# Reshaping a nanobody against a bacterial DNA-binding domain

The target is a bacterial methylated-DNA-[protein]-cysteine S-methyltransferase DNA binding domain-containing protein.

Target sequence: MNFYERVYELVRRIPAGKCASYGQLALMLGNPRASRAVGYAMRACRTPGVPCHRVVRADGSTTPAFGPGVQRAMLEAEGVPFTADGRVELGGCRWDGA

Starting nanobody, numbered sequentially along the chain: QVQLVESGGGLVQAGGSLRLSCAASGYTSSIIGMGWFRQAPGKEREGVAAMLFAGDKKLYADSVKGRFTISRDKGKNTVYLQMDSLKPEDTATYYCAAMTERYGGGHFDQWGQGTQVTVSS

The predicted pose of the binder on its target:
Amino acid sequence: MNFYERVYELVRRIPAGKCASYGQLALMLGNPRASRAVGYAMRACRTPGVPCHRVVRADGSTTPAFGPGVQRAMLEAEGVPFTADGRVELGGCRWDGA
Amino acid sequence: QVQLVESGGGLVQAGGSLRLSCAASGYTSSIIGMGWFRQAPGKEREGVAAMLFAGDKKLYADSVKGRFTISRDKGKNTVYLQMDSLKPEDTATYYCAAMTERYGGGHFDQWGQGTQVTVSS
């Protein structure tokens, strides 16, 4: 299984209401320095059923790649908490890898 | 399989209005959200407006808030983009996109062919 496929299989395990950061995923894949490569894999994702919206930056910021406010709206619908300045409050929703 | 067909594009003077329509056909019960994206020559494609069907959540880029309105015809598979107070910088190809439950996770996975909007000064 190539690196991109490994990223997608890992992301599939993130449950609704939880989030992971790019760096967390890189660490779980065995290369903690690969967070930028995880980001590239996420942008290239065409694989069905991968909940890409559950992956955020380490500071909790979302990406406009999903359309305007779409990532936030999807996460809020899943019960993910946000700070007043629009970042995910990871202390309340960080995925533990199980 | 979902097919999307945009209509309503055209040439309009600054300050004018246009209404874009996007008709969805095929397996439309799988659609969980629809949106509008645009791309001007030499620029990256950007999201303009989106609607998540759960809760009728409407979302807009800051550059169009107060000027553009997304809506849908409940019971029909059509979404609209009402564009008021148009500016030359709104000139772009506008694409309708759909997010289906099959590909979930925030991806707009079905795309129309685009309709040109040109705003002259």

Every structure and binding outcome here is a computed estimate, and none has been measured.

1. The first trial makes Gly104Val and Gly105Asn in the binder's CDR3 loop. Gly104 grazes the target's Val50, while Gly105 forms backbone hydrogen bonds with the target's Cys52 and His53. Do these replacements reduce predicted binding? No, it holds, and the starting design remains the running best. Val104 brushes the target's Val50 and Pro51, and Asn105 rests against Cys52 without the old hydrogen bonds. The binder's Leu59 also loses the target's Gly69. New side-chain contact may offset these losses.

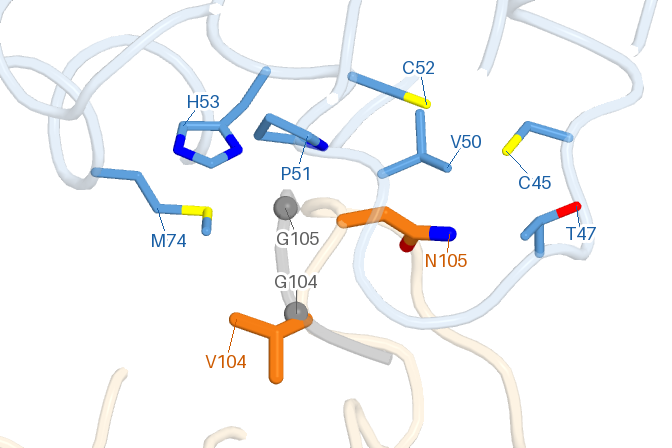
Gly104Val and Gly105Asn near the target's Val50, Pro51, Cys52 and His53, with old side chains gray, new ones orange and target residues blue. Throughout, dashed lines are the polar contacts of just the one model drawn; some don't hold up in repeat predictions, and the text doesn't count them.

2. Next come Tyr103Gly, Gly105Leu and His107Leu in CDR3. Tyr103 lies against the target's Pro48, Gly105 bonds to the backbone of its Cys52 and His53, and His107 meets its Cys52. Is this variant predicted to be a stronger binder than the running best, or a weaker one? A stronger one, and all three replacements carry forward. Leu105 nestles among the target's Gly49, Val50, Pro51 and His53, with a backbone hydrogen bond to Val50. Leu107 reaches the target's Cys52, Ala65 and Phe66, while Gly103 skims its Cys45–Gly49 loop. The binder's Met99 loses the target's Met74. Burying leucines against largely nonpolar surface plausibly helps, though no single replacement can take the credit.

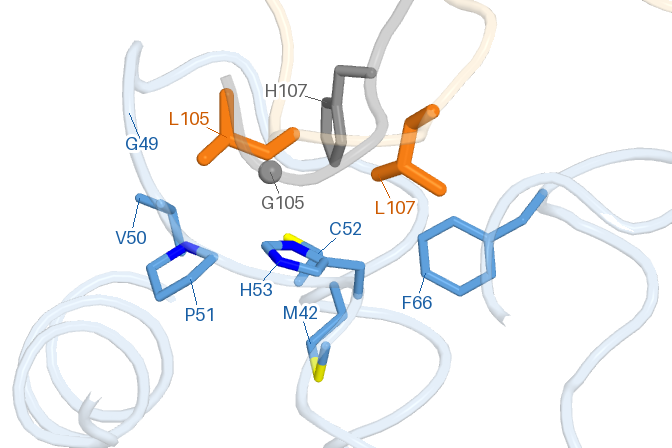
Gly105Leu and His107Leu beside the target's Val50, Pro51, Cys52, His53 and Phe66.

3. Leu105Val shortens the side chain beside the target's Gly49, Val50, Pro51 and His53, and Phe108His changes the CDR3 ring resting on its Phe66. Would you expect them to loosen the binder's hold? No, the predicted hold is about the same, and the running best stays. Val105 keeps leucine's neighbors and adds a backbone hydrogen bond to the target's His53, while His108 only brushes Phe66. A smaller branched side chain seems adequate at 105.

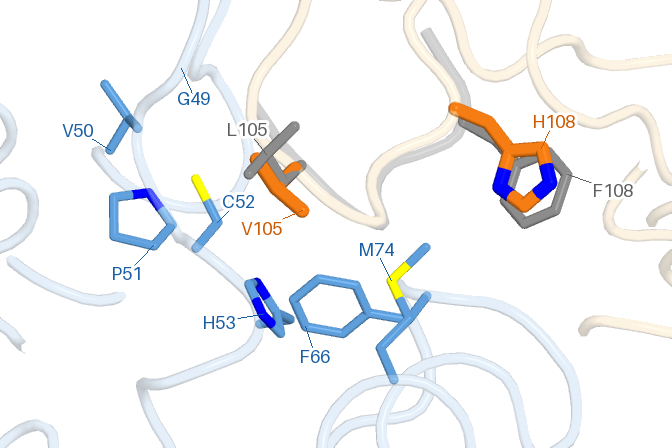
Leu105Val and Phe108His with the target's Val50, Pro51, His53 and Phe66.

4. Gly104Glu replaces a residue lightly touching the target's Cys45, Thr47, Val50 and Cys52, and Phe108Leu removes the ring against its Phe66. Does this variant bind more tightly in the model? No, predicted binding is far weaker, and the pair is dropped. The binder has no dependable placement, so there are no new contacts to read. Valine was tolerated at 104 in the starting design, but a charge may fit poorly there, or losing the ring may matter.

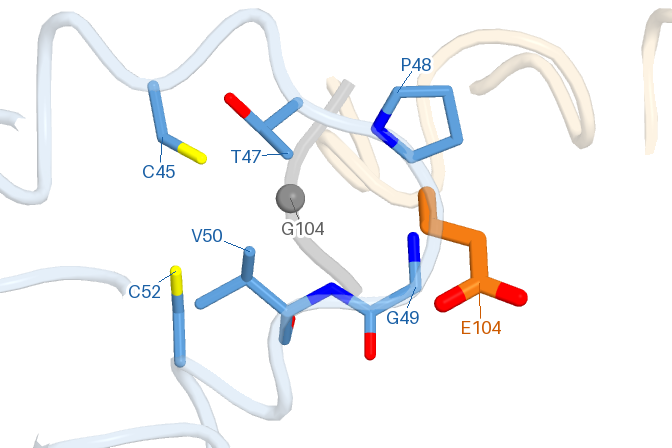
Gly104Glu, laid onto the earlier design's pose, near the target's Cys45, Thr47, Val50 and Cys52.

5. In CDR2, Leu59 covers the target's Gly69, Val70 and Ala73, and in CDR3, Gly103 skims its Cys45–Gly49 loop. Would you rate Leu59Ser with Gly103Asn as positive, negative or null for predicted affinity? Strongly negative, most likely, so neither is kept. The model cannot settle on a bound arrangement. Small, polar serine probably covers that nonpolar patch poorly, although asparagine may share the blame.

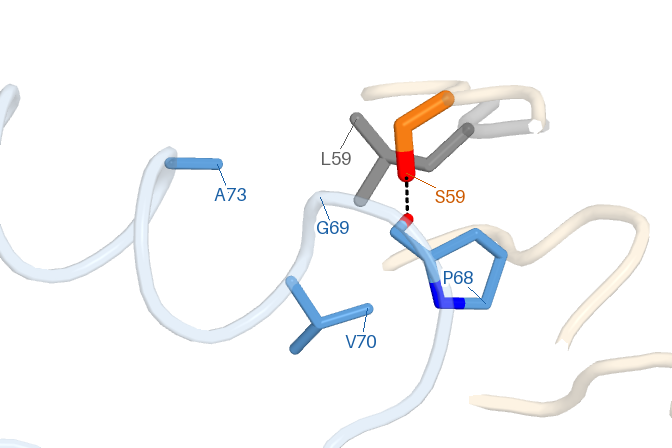
Leu59Ser beside the target's Pro68, Gly69, Val70 and Ala73.

6. This trial combines Arg102Ile, Leu105Pro and Phe108Val in CDR3. Arg102 grazes the target's Arg46, Thr47 and Pro48, Leu105 bonds to the backbone of its Val50, and Phe108 leans on its Phe66. Do they make the binder stick better in the prediction? No, they make it much worse, and the running best stands. No reliable complex emerges. Proline is a natural suspect, since it restricts the backbone and lacks an amide hydrogen to donate, but it is not tested alone.

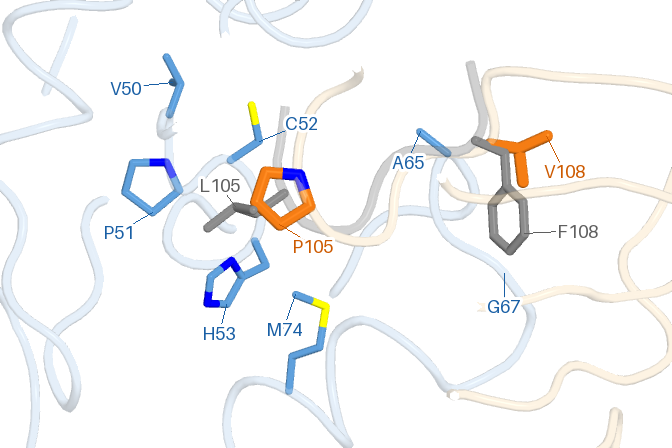
Leu105Pro and Phe108Val with the target's Val50, Pro51, Cys52, His53 and Met74.

7. Leu59Gly removes the side chain over the target's Gly69, Val70 and Ala73. With it come Arg102Ser, at the edge of the target's Arg46–Pro48 stretch, and Gly106Glu, where CDR3 brushes its Phe66, Val70 and Met74. Do they reduce predicted binding? Yes, sharply, and they are discarded. The binder's position becomes uncertain. Uncovering one nonpolar patch and pushing a charge toward another could both be costly.

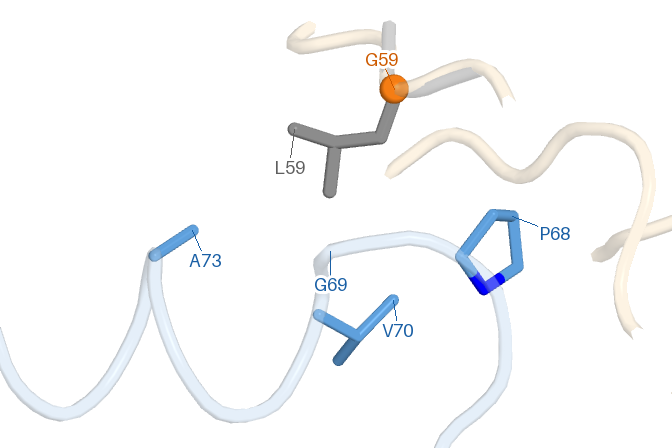
Leu59Gly, laid onto the earlier design's pose, by the target's Gly69, Val70 and Ala73.

8. Lys57 in CDR2 rests against the target's Ala73, and Met99 in CDR3 just reaches its Val70. Which better describes the modelled Lys57Tyr and Met99Val variant, stronger than the running best or weaker? Much weaker, so it goes no further. No trustworthy binding geometry appears, and the modest contacts of the old residues do not explain so large a loss.

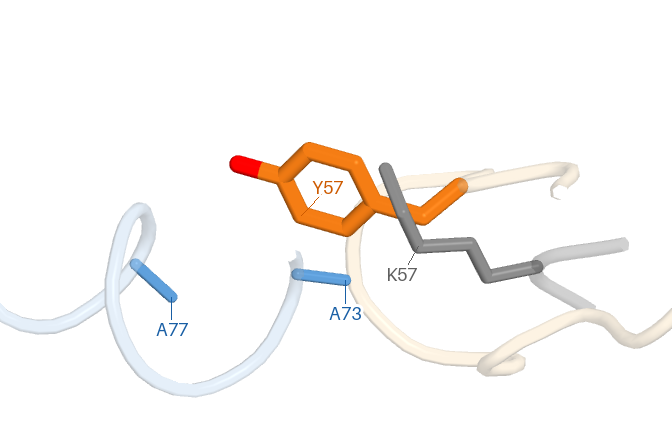
Lys57Tyr near the target's Ala73 and Ala77.

9. Gly104Leu, Leu105Ala and Leu107Phe redistribute bulk along CDR3. Gly104 lies near the target's Cys45, Thr47, Val50 and Cys52, Leu105 sits against its Gly49–Pro51 stretch and His53, and Leu107 meets its Cys52, Ala65 and Phe66. Would you expect a looser hold? Yes, the predicted hold loosens greatly, and the running best is unchanged. The model finds no convincing fit. Alanine may give up useful contact at 105 while leucine crowds 104, and the effect of Phe107 cannot be separated out.

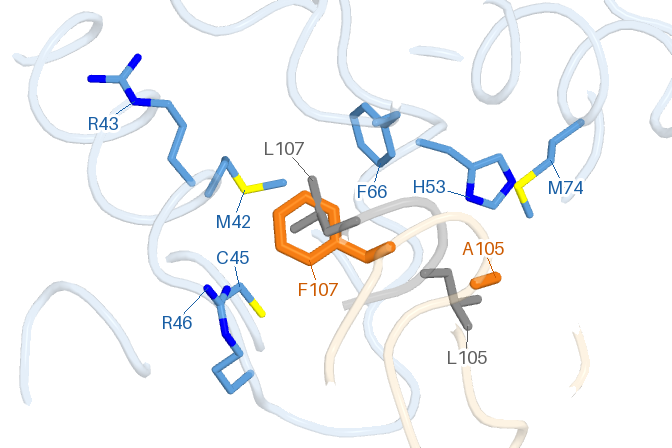
Leu105Ala and Leu107Phe with the target's Met42, Arg43, His53 and Phe66.

10. Glu101Ser and Arg102Asp alter the charges of CDR3. Glu101 grazes the target's Pro48, and Arg102 its Arg46, Thr47 and Pro48. Is this variant predicted to bind more tightly than the running best? Yes, and both replacements carry forward. The new residues make the same light contacts, which leaves the gain unexplained. Swapping a positive charge for a negative one near the target's Arg46 could help, though no salt bridge is seen.

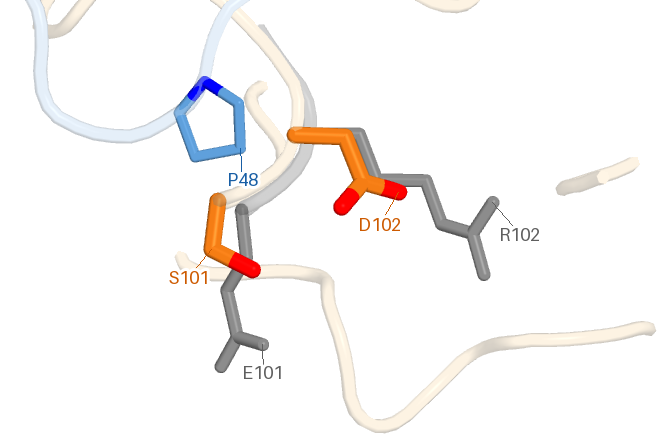
Glu101Ser and Arg102Asp near the target's Pro48.

11. Leu59Val shortens the side chain on the target's Gly69, Val70 and Ala73. Leu105Lys puts a charge at the position that meets the target's Gly49–Pro51 stretch and bonds to the backbone of its Val50 and His53. Is the pair positive, negative or null for computed affinity? Negative, most likely, and it is set aside. Val59 gains the target's Pro68 but loses Ala73, while Lys105 preserves leucine's contacts and hydrogen bonds. Valine's shorter reach or lysine's charge in nonpolar surroundings could account for the decline.

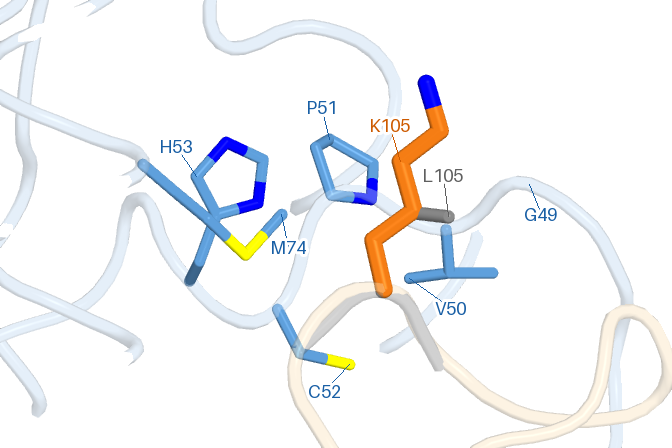
Leu105Lys among the target's Gly49, Val50, Pro51 and His53.

12. Ser101 brushes the target's Pro48, and Gly103 runs lightly along its Cys45–Gly49 loop. Do Ser101Tyr and Gly103Leu improve predicted sticking? No, they make it far worse, and neither is retained. The binder no longer docks with any certainty. The added bulk may crowd the target's loop, although the starting design accommodated tyrosine at 103, so any size limit would depend on the surrounding CDR3 sequence.

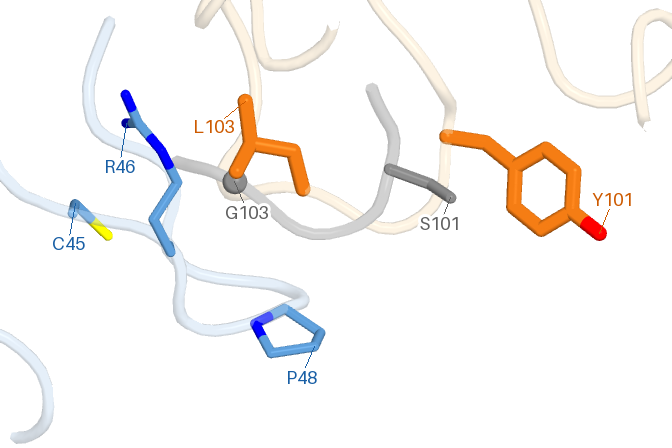
Ser101Tyr and Gly103Leu near the target's Cys45, Arg46 and Pro48.

13. Gly103Ser adds a hydroxyl beside that same target loop, and Leu107Glu replaces the leucine against the target's Cys52 and Phe66. Do they reduce modelled binding? Yes, by a lot, so the running best stays. Ser103 hydrogen-bonds to the backbone of the target's Cys45 and makes a backbone bond with Gly49, while Glu107 keeps Cys52 but loses Phe66. The new bonds apparently cannot repay the loss, which may come from placing a carboxylate on nonpolar surface.

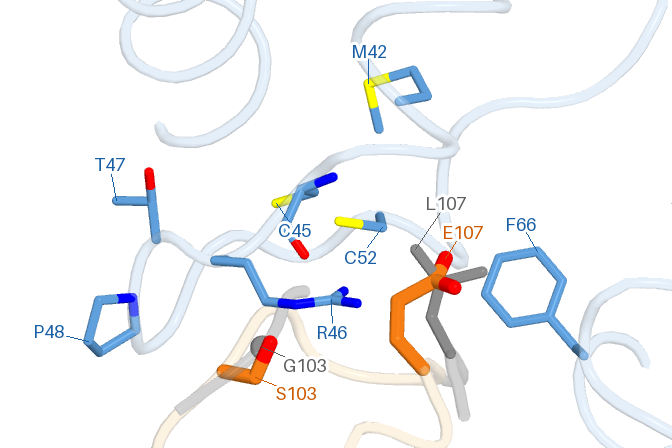
Gly103Ser and Leu107Glu with the target's Cys45, Pro48, Cys52 and Phe66.

14. The binder's Leu52, in CDR2, lightly touches the target's Val70 and Met74, and its Gly106 grazes those residues and Phe66. Is the Leu52Phe and Gly106Asp variant expected to be stronger or weaker than the running best? Far weaker, and it is dropped. The model offers no reliable docking. As in trial 7, an acid at 106 would face nonpolar side chains, though the larger ring at 52 may also be hard to fit.

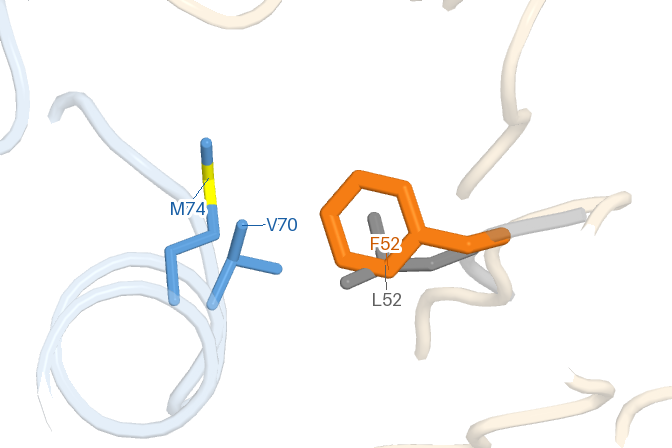
Leu52Phe, laid onto the earlier design's pose, beside the target's Val70 and Met74.

15. Gly103Pro stiffens CDR3 along the target's Cys45–Gly49 loop, and Leu107Asp replaces the leucine on its Cys52 and Phe66. Would you expect these to loosen the hold? Yes, the prediction is for a much looser one, and both are left behind. No clear bound state is found. The result echoes trial 13, suggesting that acids suit 107 poorly, but both trials also remove the flexible Gly103.

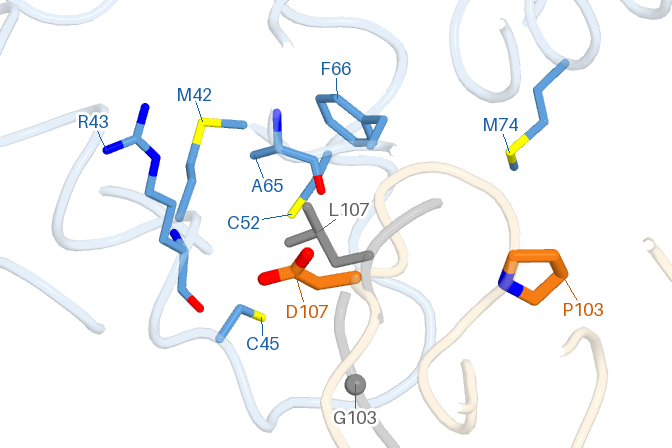
Gly103Pro and Leu107Asp, laid onto the earlier design's pose, near the target's Cys45, Cys52 and Phe66.

16. Gly55Phe adds a ring at a CDR2 position with no steady target contact, and Leu107Tyr enlarges the residue on the target's Cys52 and Phe66. Does this variant bind more tightly in the model? Yes, and it becomes the running best. Phe55 lies against the target's Met74 and Ala77, while Tyr107 spans its Met42, Arg43, Cys52, Ala65 and Phe66. The binder's Leu52 settles onto the target's Val70, and Leu105 gains a backbone bond to the target's Cys52, though Phe108 loses Phe66. The rings probably help by covering more helical surface, in shares that remain unknown.

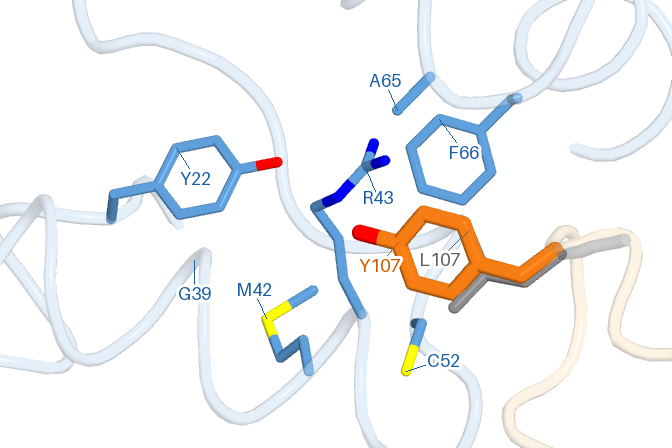
Leu107Tyr among the target's Met42, Arg43, Cys52, Ala65 and Phe66.

The overall best is the design from trial 16, which differs from the start by Gly55Phe, Glu101Ser, Arg102Asp, Tyr103Gly, Gly105Leu and His107Tyr. It is predicted to bind far better than the starting nanobody, with moderate confidence in the modelled interface.

Final sequence: QVQLVESGGGLVQAGGSLRLSCAASGYTSSIIGMGWFRQAPGKEREGVAAMLFAFDKKLYADSVKGRFTISRDKGKNTVYLQMDSLKPEDTATYYCAAMTSDGGLGYFDQWGQGTQVTVSS

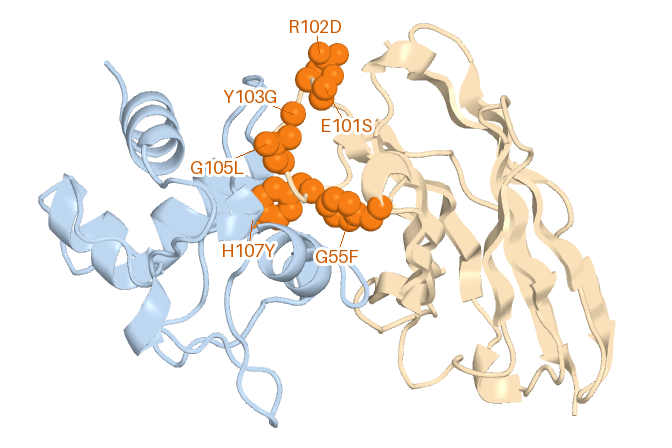
The final complex, with the target pale blue, the binder pale orange and side chains that differ from the start as orange spheres.

The predictions favor a binder that combines nonpolar coverage with backbone pairing. In CDR3, position 105 suits leucine or valine, with its backbone bonded to the target's Val50–His53 stretch. Position 107 suits leucine or, in the best design, tyrosine, which extends from the target's Cys52 and Phe66 to Met42 and Arg43. Serine and aspartate at 101 and 102, followed by glycines, are favored along the target's Cys45–Gly49 loop.

The target's Gly67–Ala77 region is best served by hydrophobic side chains. The binder's Leu59 covers Gly69, Val70 and Ala73, its Phe55 and Met99 meet Met74, and its Leu52 and Phe108 meet Val70. Its Phe37 and Ala50 rest on the target's Gly67 and Pro68.

The predictions argue against shrinking the binder's Leu59, placing acids at 104, 106 or 107, putting proline or lysine at 105, and replacing Gly103 once it is in place. Each was tried only alongside other replacements, so these cautions are inferences from combinations.